Redesigning a three-helix minibinder against a DUF47 family protein

The surface to picture here is a long stretch of helices on a DUF47 family protein from Thermoprotei, or perhaps on one domain of it. Much of that surface is greasy: L12, F15, V19, Y22, I30, I33, L42, I46, L56 and I60 all lie within the binder's footprint. Charged residues sit among them, notably R9, K13, E23, E50 and E67. Every structure and every outcome described here was computed, with the effect of each mutation inferred from a prediction model's own confidence in the interface; nothing was measured.

The target sequence: MDSEVQKTRGYLKSFGISVTMYEDEMIKLIDRIGREDPGAVLSEAIRLTEELNKKLVEIINHIMSIEAELFREMVKRIAQPGR

The binder was a 65-residue minibinder of three helices. On helix 1, I10, F17 and F24 faced the target, and K6 paired with the target's E50. Helix 2 supplied I36, L40 and L43, along with D29, which formed a salt bridge with K13. Helix 3 added P56, I59, E60 and L63. This starting design was the first reference, and each later design was compared with the best one so far.

The starting binder sequence: MSKVEKIEAIKDNIDAFIELVDKFLSDEDGEEIKEILEELQELLDALAEALESGDPDAIEEILSA

Predicted complex (target, then binder):
């Protein structure tokens, strides 16, 4: 129980770091907009955003898997003697 | 799916993630992360606005904020 909660907390915190790194990359990219084709800069910005979303979905899926496992363990304990 | 629609879907994923933060990090660490995520949603709003504008000068102004 406690280690699964700590894993979940770790996943949530790790995404905060990923967002910070993404924002740093976006600042560098936005600096280029006056020197480069704005359409190309926007396309690269969208690609970076999709990469961040991939990490987001992966983390949500990990946490949902942890929640599903905890729920299944609770159900087993409730369906106890004579199961 | 259009690029604007993709951004809106990503914002929905961020909303779901904020709910998980509220559930599991209901302390000062969670508040810090929620502030970071709210800034991210503001950046995504700017990206969607830039995509809709199509004008190079408007795009530069929107994203420089």
């Amino acid at each position: 129980m406690d280690s699964e909660v700590q894993k979940t907390r770790g996943y949530l915190k790790s995404f905060g770091i990923s967002v910070t790194m993404y924002e740093d990359e976006m600042i560098k990219l936005i600096d280029r907009i006056g020197r480069e084709d704005p359409g190309a800069v926007l396309s690269e910005a969208i690609r970076l955003t999709e990469e961040l979303n991939k990490k987001l979905v992966e983390i949500i899926n990990h946490i949902m898997s942890i929640e599903a496992e905890l729920f299944r363990e609770m159900v087993k304990r409730i369906a106890q003697p004579g199961r | 799916m259009s690029k604007v629609e993709k951004i809106e879907a990503i914002k929905d994923n961020i909303d779901a993630f904020i709910e998980l933060v509220d559930k599991f990090l209901s302390d000062e660490d969670g508040e810090e992360i929620k502030e970071i995520l709210e800034e991210l949603q503001e950046l995504l709003d700017a990206l969607a606005e830039a995509l809709e504008s199509g004008d190079p000068d408007a795009i530069e102004e929107i994203l420089s904020a």

The first design carried D57L, on helix 3. The aspartate had no steady contact with the target. With leucine in its place, the binder was predicted to bind more tightly, and D57L became part of the reference. The new leucine had no steady contact either. Nearby, P56 now reached I33 and V41, but the contacts do not really explain the gain.

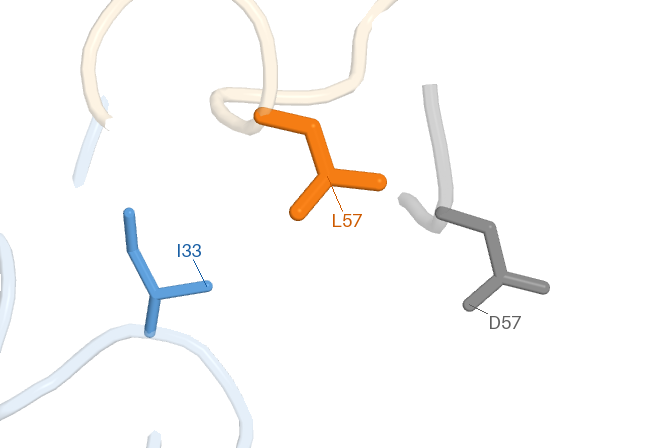
Close-up of D57L with the old binder laid onto the new pose, the old side chain in gray, the new one in orange and the target's I33 in blue. Throughout, dashed lines are the polar contacts of just the one model drawn; the text follows the consensus of the predictions, so the two can differ.

Next came I10T, on helix 1, where the isoleucine packed against the target's N53. The mutation was predicted to weaken binding greatly, and the reference stayed as it was. T10 still touched N53 and also met T49, so contact was not lost at the site itself. Threonine is smaller and more polar than isoleucine, and a loss of greasy surface is the likely reason.

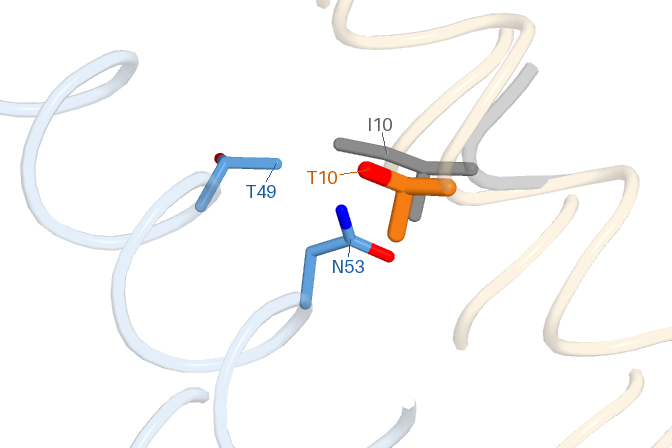
Close-up of I10T with the target's T49 and N53.

The following design combined K3R, L44D and L57M. K3, on helix 1, lay against the target's I46; L44, on helix 2, made only slight contact with Y22 and T49; L57 had no steady contact. Together the mutations were predicted to weaken binding by a wide margin, so the reference was kept. The model no longer placed the binder with confidence, which leaves no new contacts to compare. A charged aspartate replacing a greasy leucine at 44 may have contributed, but the three changes were not separated.

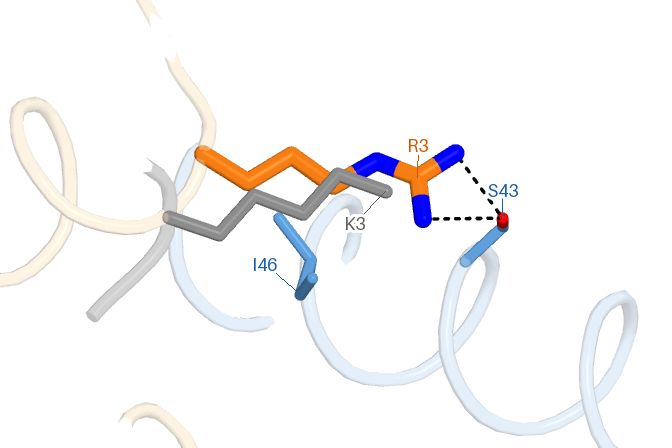
Close-up of K3R with the target's S43 and I46.

E60I was then tested alone. E60, on helix 3, lay against I30 and I33 of the target, using the carbon part of a charged side chain. Predicted binding was essentially unchanged, and the reference was not replaced. I60 packed on the same two isoleucines. A greasy residue suits greasy neighbors, but here that match brought no clear predicted benefit by itself.

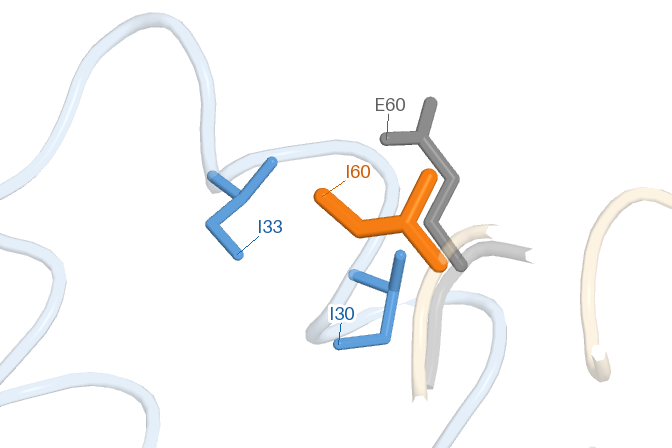
Close-up of E60I with the target's I30 and I33.

Another design joined I10V/L43Y/I59A. In the reference, I10 touched N53, L43 on helix 2 packed on Y22, and I59 on helix 3 packed on M26. The trio was predicted to bind more weakly, and the reference held. V10 kept N53, Y43 moved from Y22 to M26, and A59 only grazed I33. Alanine's small side chain probably left less greasy contact on helix 3, though the design cannot show how much each mutation mattered.

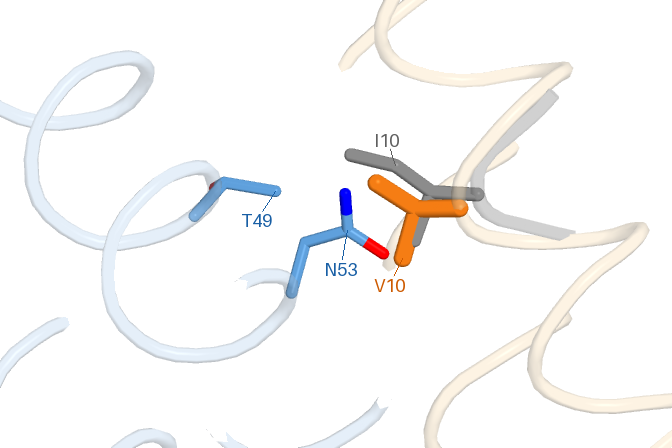
Close-up of I10V with the target's T49 and N53.

The next combination was F24S/I33D/I36R. F24, near the end of helix 1, packed on T8, L12 and E67, while its backbone hydrogen-bonded to R9. On helix 2, I33 packed on K13 and I36 on V19. This design was predicted to weaken binding, and it was not carried forward. S24 kept only T8, and D33 now lay against L12. R36 gained hydrogen bonds to T20 and to the backbone of G16. Those new polar contacts apparently did not make up for the rest, perhaps because serine is far smaller than phenylalanine.

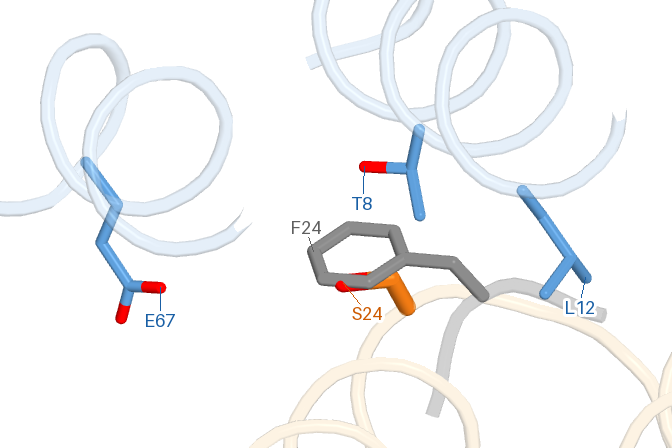
Close-up of F24S with the target's T8, L12 and E67.

P56K/E60D/L63K changed three positions on helix 3. P56 packed on I33, P38, V41 and L42; E60 on I30 and I33; and L63 on M26, I27 and I30. The predicted loss of binding was large, and the reference remained. None of the three new residues had a steady contact with the target. Two lysines and a short aspartate are poorly suited to such a greasy patch, which is the likely reason, although the mutations were made together.

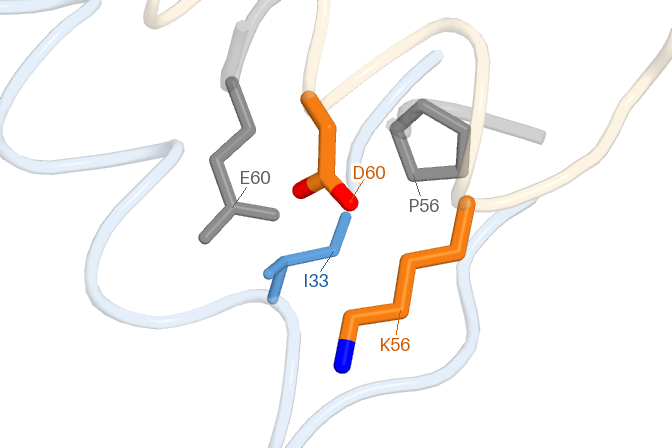
Close-up of P56K and E60D with the old binder laid onto the new pose, beside the target's I33.

L43M was a single mutation on helix 2, at the leucine that packed on Y22. It was predicted to bind more weakly than the reference, which therefore stayed. Oddly, M43 touched more of the target than L43 had, meeting Y22, E23 and M26. The contacts at this position do not explain the result.

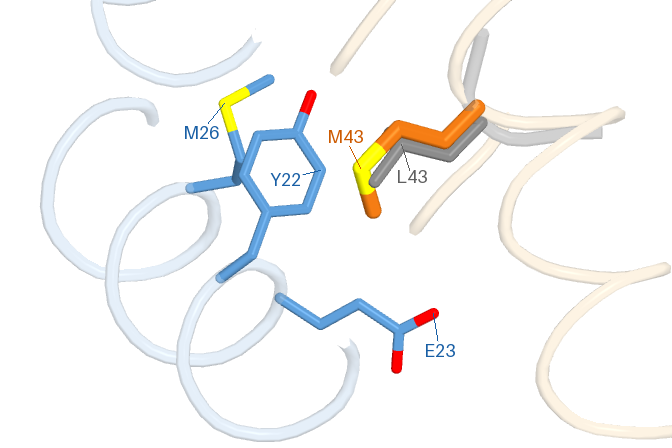
Close-up of L43M with the target's Y22, E23 and M26.

The same methionine appeared again in L40I/L43M/L63V. L40, on helix 2, packed on V19, Y22 and L52; L43 on Y22; and L63 on M26, I27 and I30. Here the model predicted much weaker binding, and the reference was unchanged. I40 kept all three of its partners, M43 moved to M26, and V63 held only I30. Valine is shorter than leucine, which may account for the thinner contact at 63, but the share of each mutation is unknown.

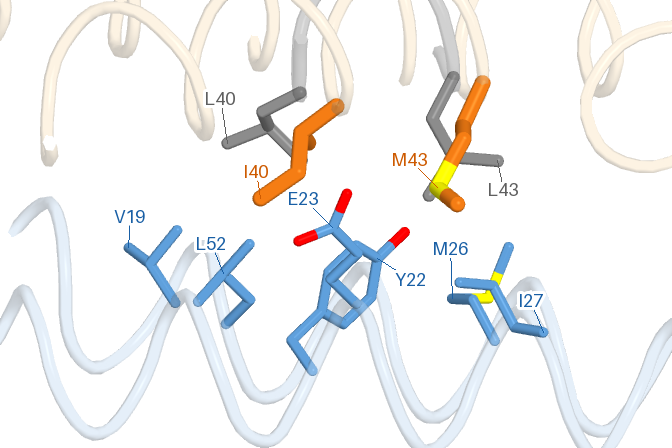
Close-up of L40I and L43M with the target's V19, Y22, E23, M26, I27 and L52.

A50F put a large aromatic ring near the end of helix 2, where the alanine had only brushed L42. Predicted binding stayed about level, so the reference was kept. F50 packed on I33 and L42, while P56 lost its contacts with P38, V41 and L42. The gain at one residue may have been offset by the loss at the other.

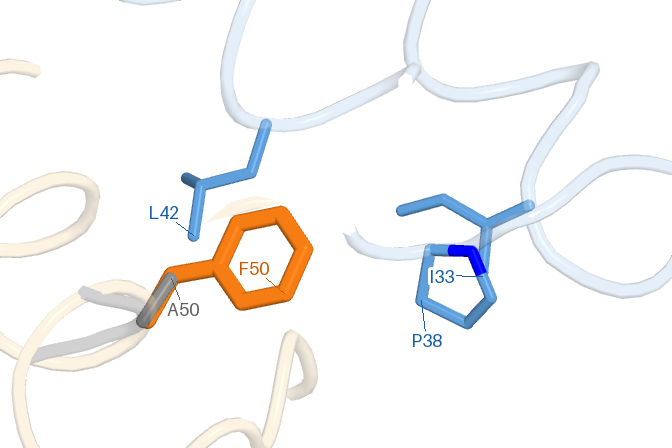
Close-up of A50F with the target's I33, P38 and L42.

F24W/L40Y/L57F brought in three aromatic residues. F24 packed on T8, L12 and E67, with its backbone bonded to R9; L40 packed on V19, Y22 and L52; L57 touched nothing steadily. The prediction showed no meaningful change in binding, and the reference stood. W24 kept the old contacts, added V5, I63 and L70, and gained a hydrogen bond to E67. Y40 held the same three residues as before, and F57 barely met I33. The wider contact at 24 fits tryptophan's size, yet it brought no net predicted gain in this combination.

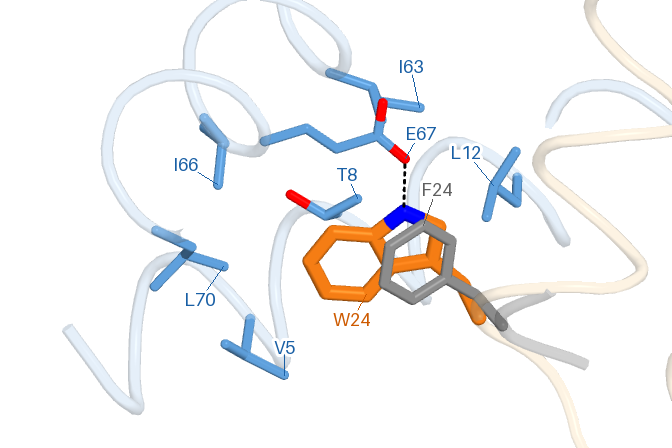
Close-up of F24W with the target's V5, T8, L12, I63, I66, E67 and L70.

L40N/P56L/L57W came next. L40 packed on V19, Y22 and L52, and P56 on I33, P38, V41 and L42, while L57 again had no steady partner. Binding was predicted to be far weaker, leaving the reference in place. N40 lost L52, though its backbone formed a hydrogen bond to E23. L56 kept most of the proline's contacts, and W57 packed on I33. A polar asparagine in a greasy spot is a plausible contributor, but no single mutation can be blamed.

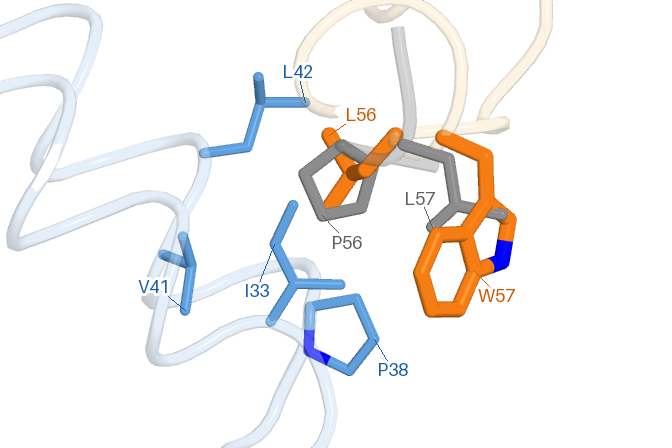
Close-up of P56L and L57W with the target's I33, P38, V41 and L42.

E60A returned to the helix 3 position that lay against I30 and I33, this time with a small side chain. It was predicted to weaken binding strongly, and the reference was retained. A60 barely reached I33 and no longer packed on I30. Alanine is probably too short to cover this patch, whereas isoleucine at the same position had kept both contacts and held predicted binding level.

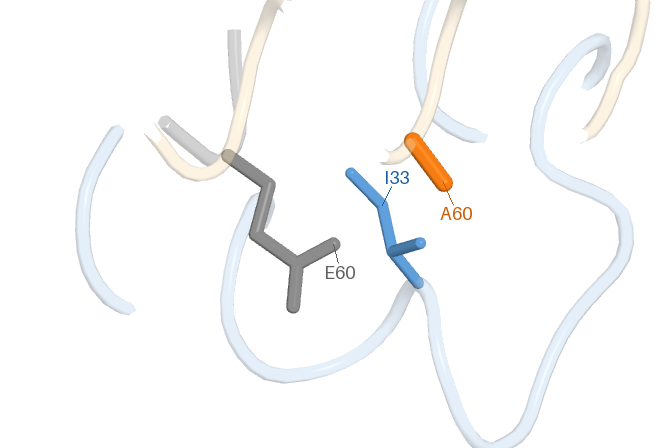
Close-up of E60A with the old binder laid onto the new pose, beside the target's I33.

L25I/A50V/L63E spanned all three parts of the interface. L25, in the loop after helix 1, packed on R9, L12 and K13; A50 brushed L42; L63 packed on M26, I27 and I30. The combination was predicted to bind much more weakly, and the reference did not move. I25 kept its three contacts and V50 packed on L42. E63 held only I30 and came close to the target's D31. Bringing two negative charges together there is unfavorable and may have contributed.

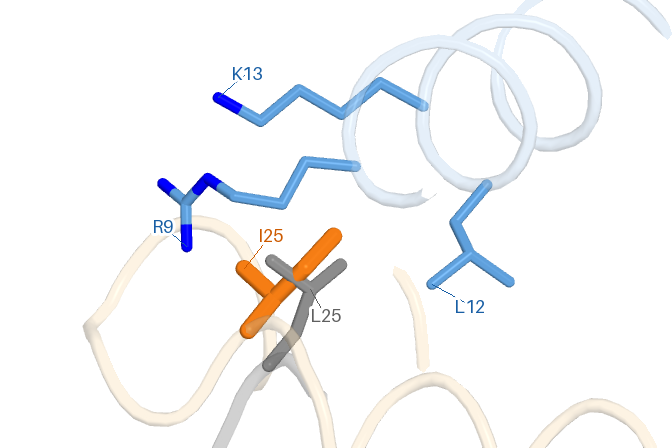
Close-up of L25I with the target's R9, L12 and K13.

F24L tested position 24 alone. The phenylalanine packed on T8, L12 and E67, and its backbone hydrogen-bonded to R9. Leucine was predicted to weaken binding greatly, so F24 stayed in the reference. L24 touched only L12, and the backbone bond to R9 was gone. Leucine is greasy too, so the missing aromatic ring, with its larger surface, is the likely reason.

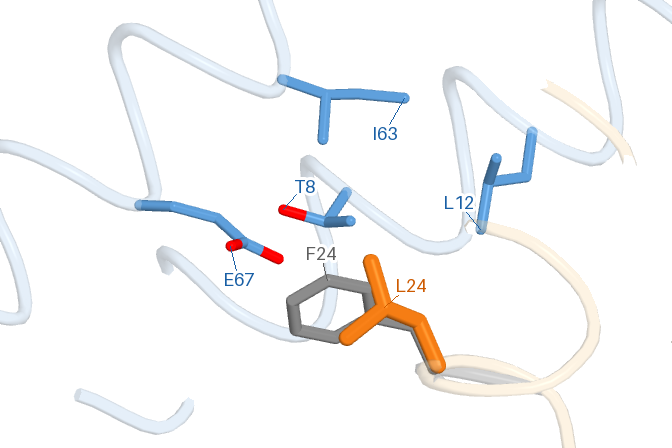
Close-up of F24L with the target's T8, L12, I63 and E67.

F24Y/I33V/E60I touched all three helices. F24 had the contacts just described, I33 packed on K13, and E60 lay against I30 and I33. Together the mutations were predicted to strengthen binding, and this design became the new reference. Y24 kept every contact of the phenylalanine and added a hydrogen bond to E67. V33 only grazed L12 and K13, while I60 held both isoleucines. The polar group on tyrosine's ring may have helped beside the charged E67, but the three mutations were not separated.

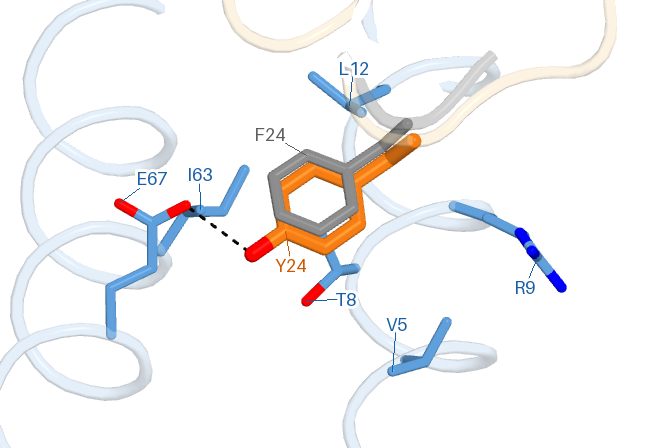
Close-up of F24Y with the target's V5, T8, R9, L12, I63 and E67.

V33I/L40I/L51V, all on helix 2, started from that new reference. V33 barely touched L12 and K13, L40 packed on V19, Y22 and L52, and L51 packed on I46. The trio was predicted to bind more weakly, and the reference was kept. I33 packed on K13 again, I40 exchanged L52 for E23, and V51 still met I46. The lost greasy contact with L52 may have played a part, though the design does not isolate it.

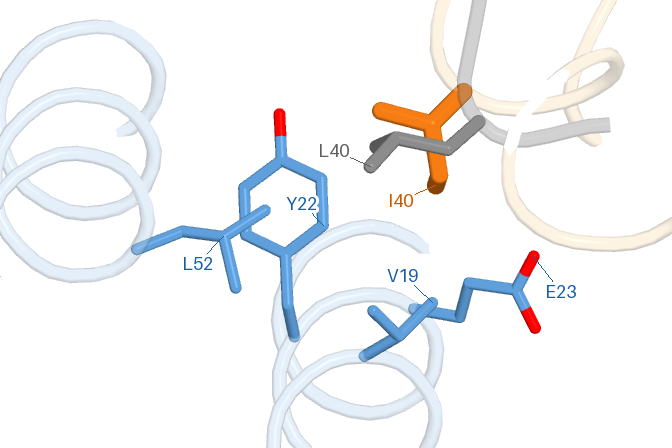
Close-up of L40I with the target's V19, Y22, E23 and L52.

I36A/L40I/L43M also changed helix 2. I36 packed on G16 and V19, L40 on V19, Y22 and L52, and L43 on Y22. Predicted binding fell sharply, and the reference was not replaced. A36 barely touched V19, I40 lost Y22, and M43 packed on M26 instead of Y22. Alanine's small size probably cost contact at 36, but again the mutations came together.

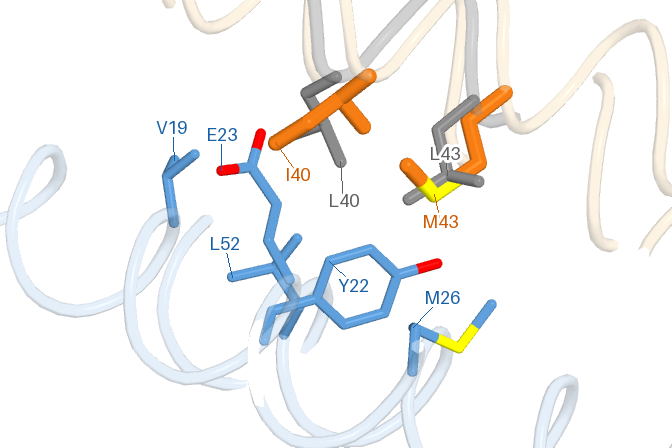
Close-up of L40I and L43M with the target's V19, Y22, E23, M26 and L52.

That left the F24Y/I33V/E60I design, which also carried D57L, as the best overall. It was predicted to bind much more tightly than the starting design.

The final binder sequence: MSKVEKIEAIKDNIDAFIELVDKYLSDEDGEEVKEILEELQELLDALAEALESGDPLAIIEILSA

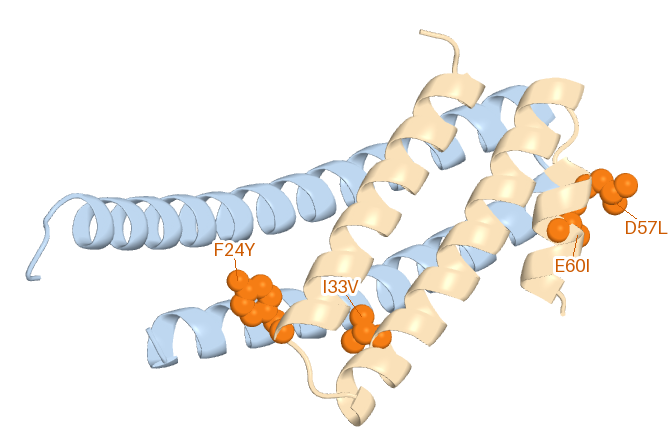
The whole final complex, with the target in pale blue, the binder in pale orange and the side chains that differ from the start as orange spheres.

What, then, does this target want from a binder? The predictions favor a mostly greasy face, with a few polar contacts where the target offers charge. Position 24 wants an aromatic ring against T8, L12 and E67. Leucine alone was predicted to do badly there, and serine appeared only in a weaker combination. Tyrosine was part of the best design, though its own share is unknown.

Position 60 wants a side chain long enough to cover I30 and I33. Glutamate and isoleucine were predicted to be about equal, while alanine was much worse. Position 10 favors isoleucine beside N53 over the more polar threonine. Position 43 favors leucine against Y22; methionine was predicted to be weaker even alone, for reasons the contacts do not show.

Other advice is less certain, because it rests on combined mutations. Proline at 56 and leucine at 63 are the safer choices, since every design that replaced either was predicted to be much weaker. Leucine at 40 also looks worth keeping: isoleucine and asparagine appeared only in weaker designs, while tyrosine appeared in one that held level. At 36, isoleucine against G16 and V19 is favored over alanine or arginine, with the same caution.

Position 57 is a reminder that contacts are not the whole story. Replacing its aspartate with leucine was predicted to help, although neither residue held the target steadily. Position 50 tolerated phenylalanine without a predicted gain. The salt bridges from K6 to E50 and from D29 to K13 were present in both the starting and final designs, but neither was tested by mutation. On this surface, the predictions advise against small or charged replacements where the binder meets the greasy patches, and against assuming that more contacts mean tighter binding.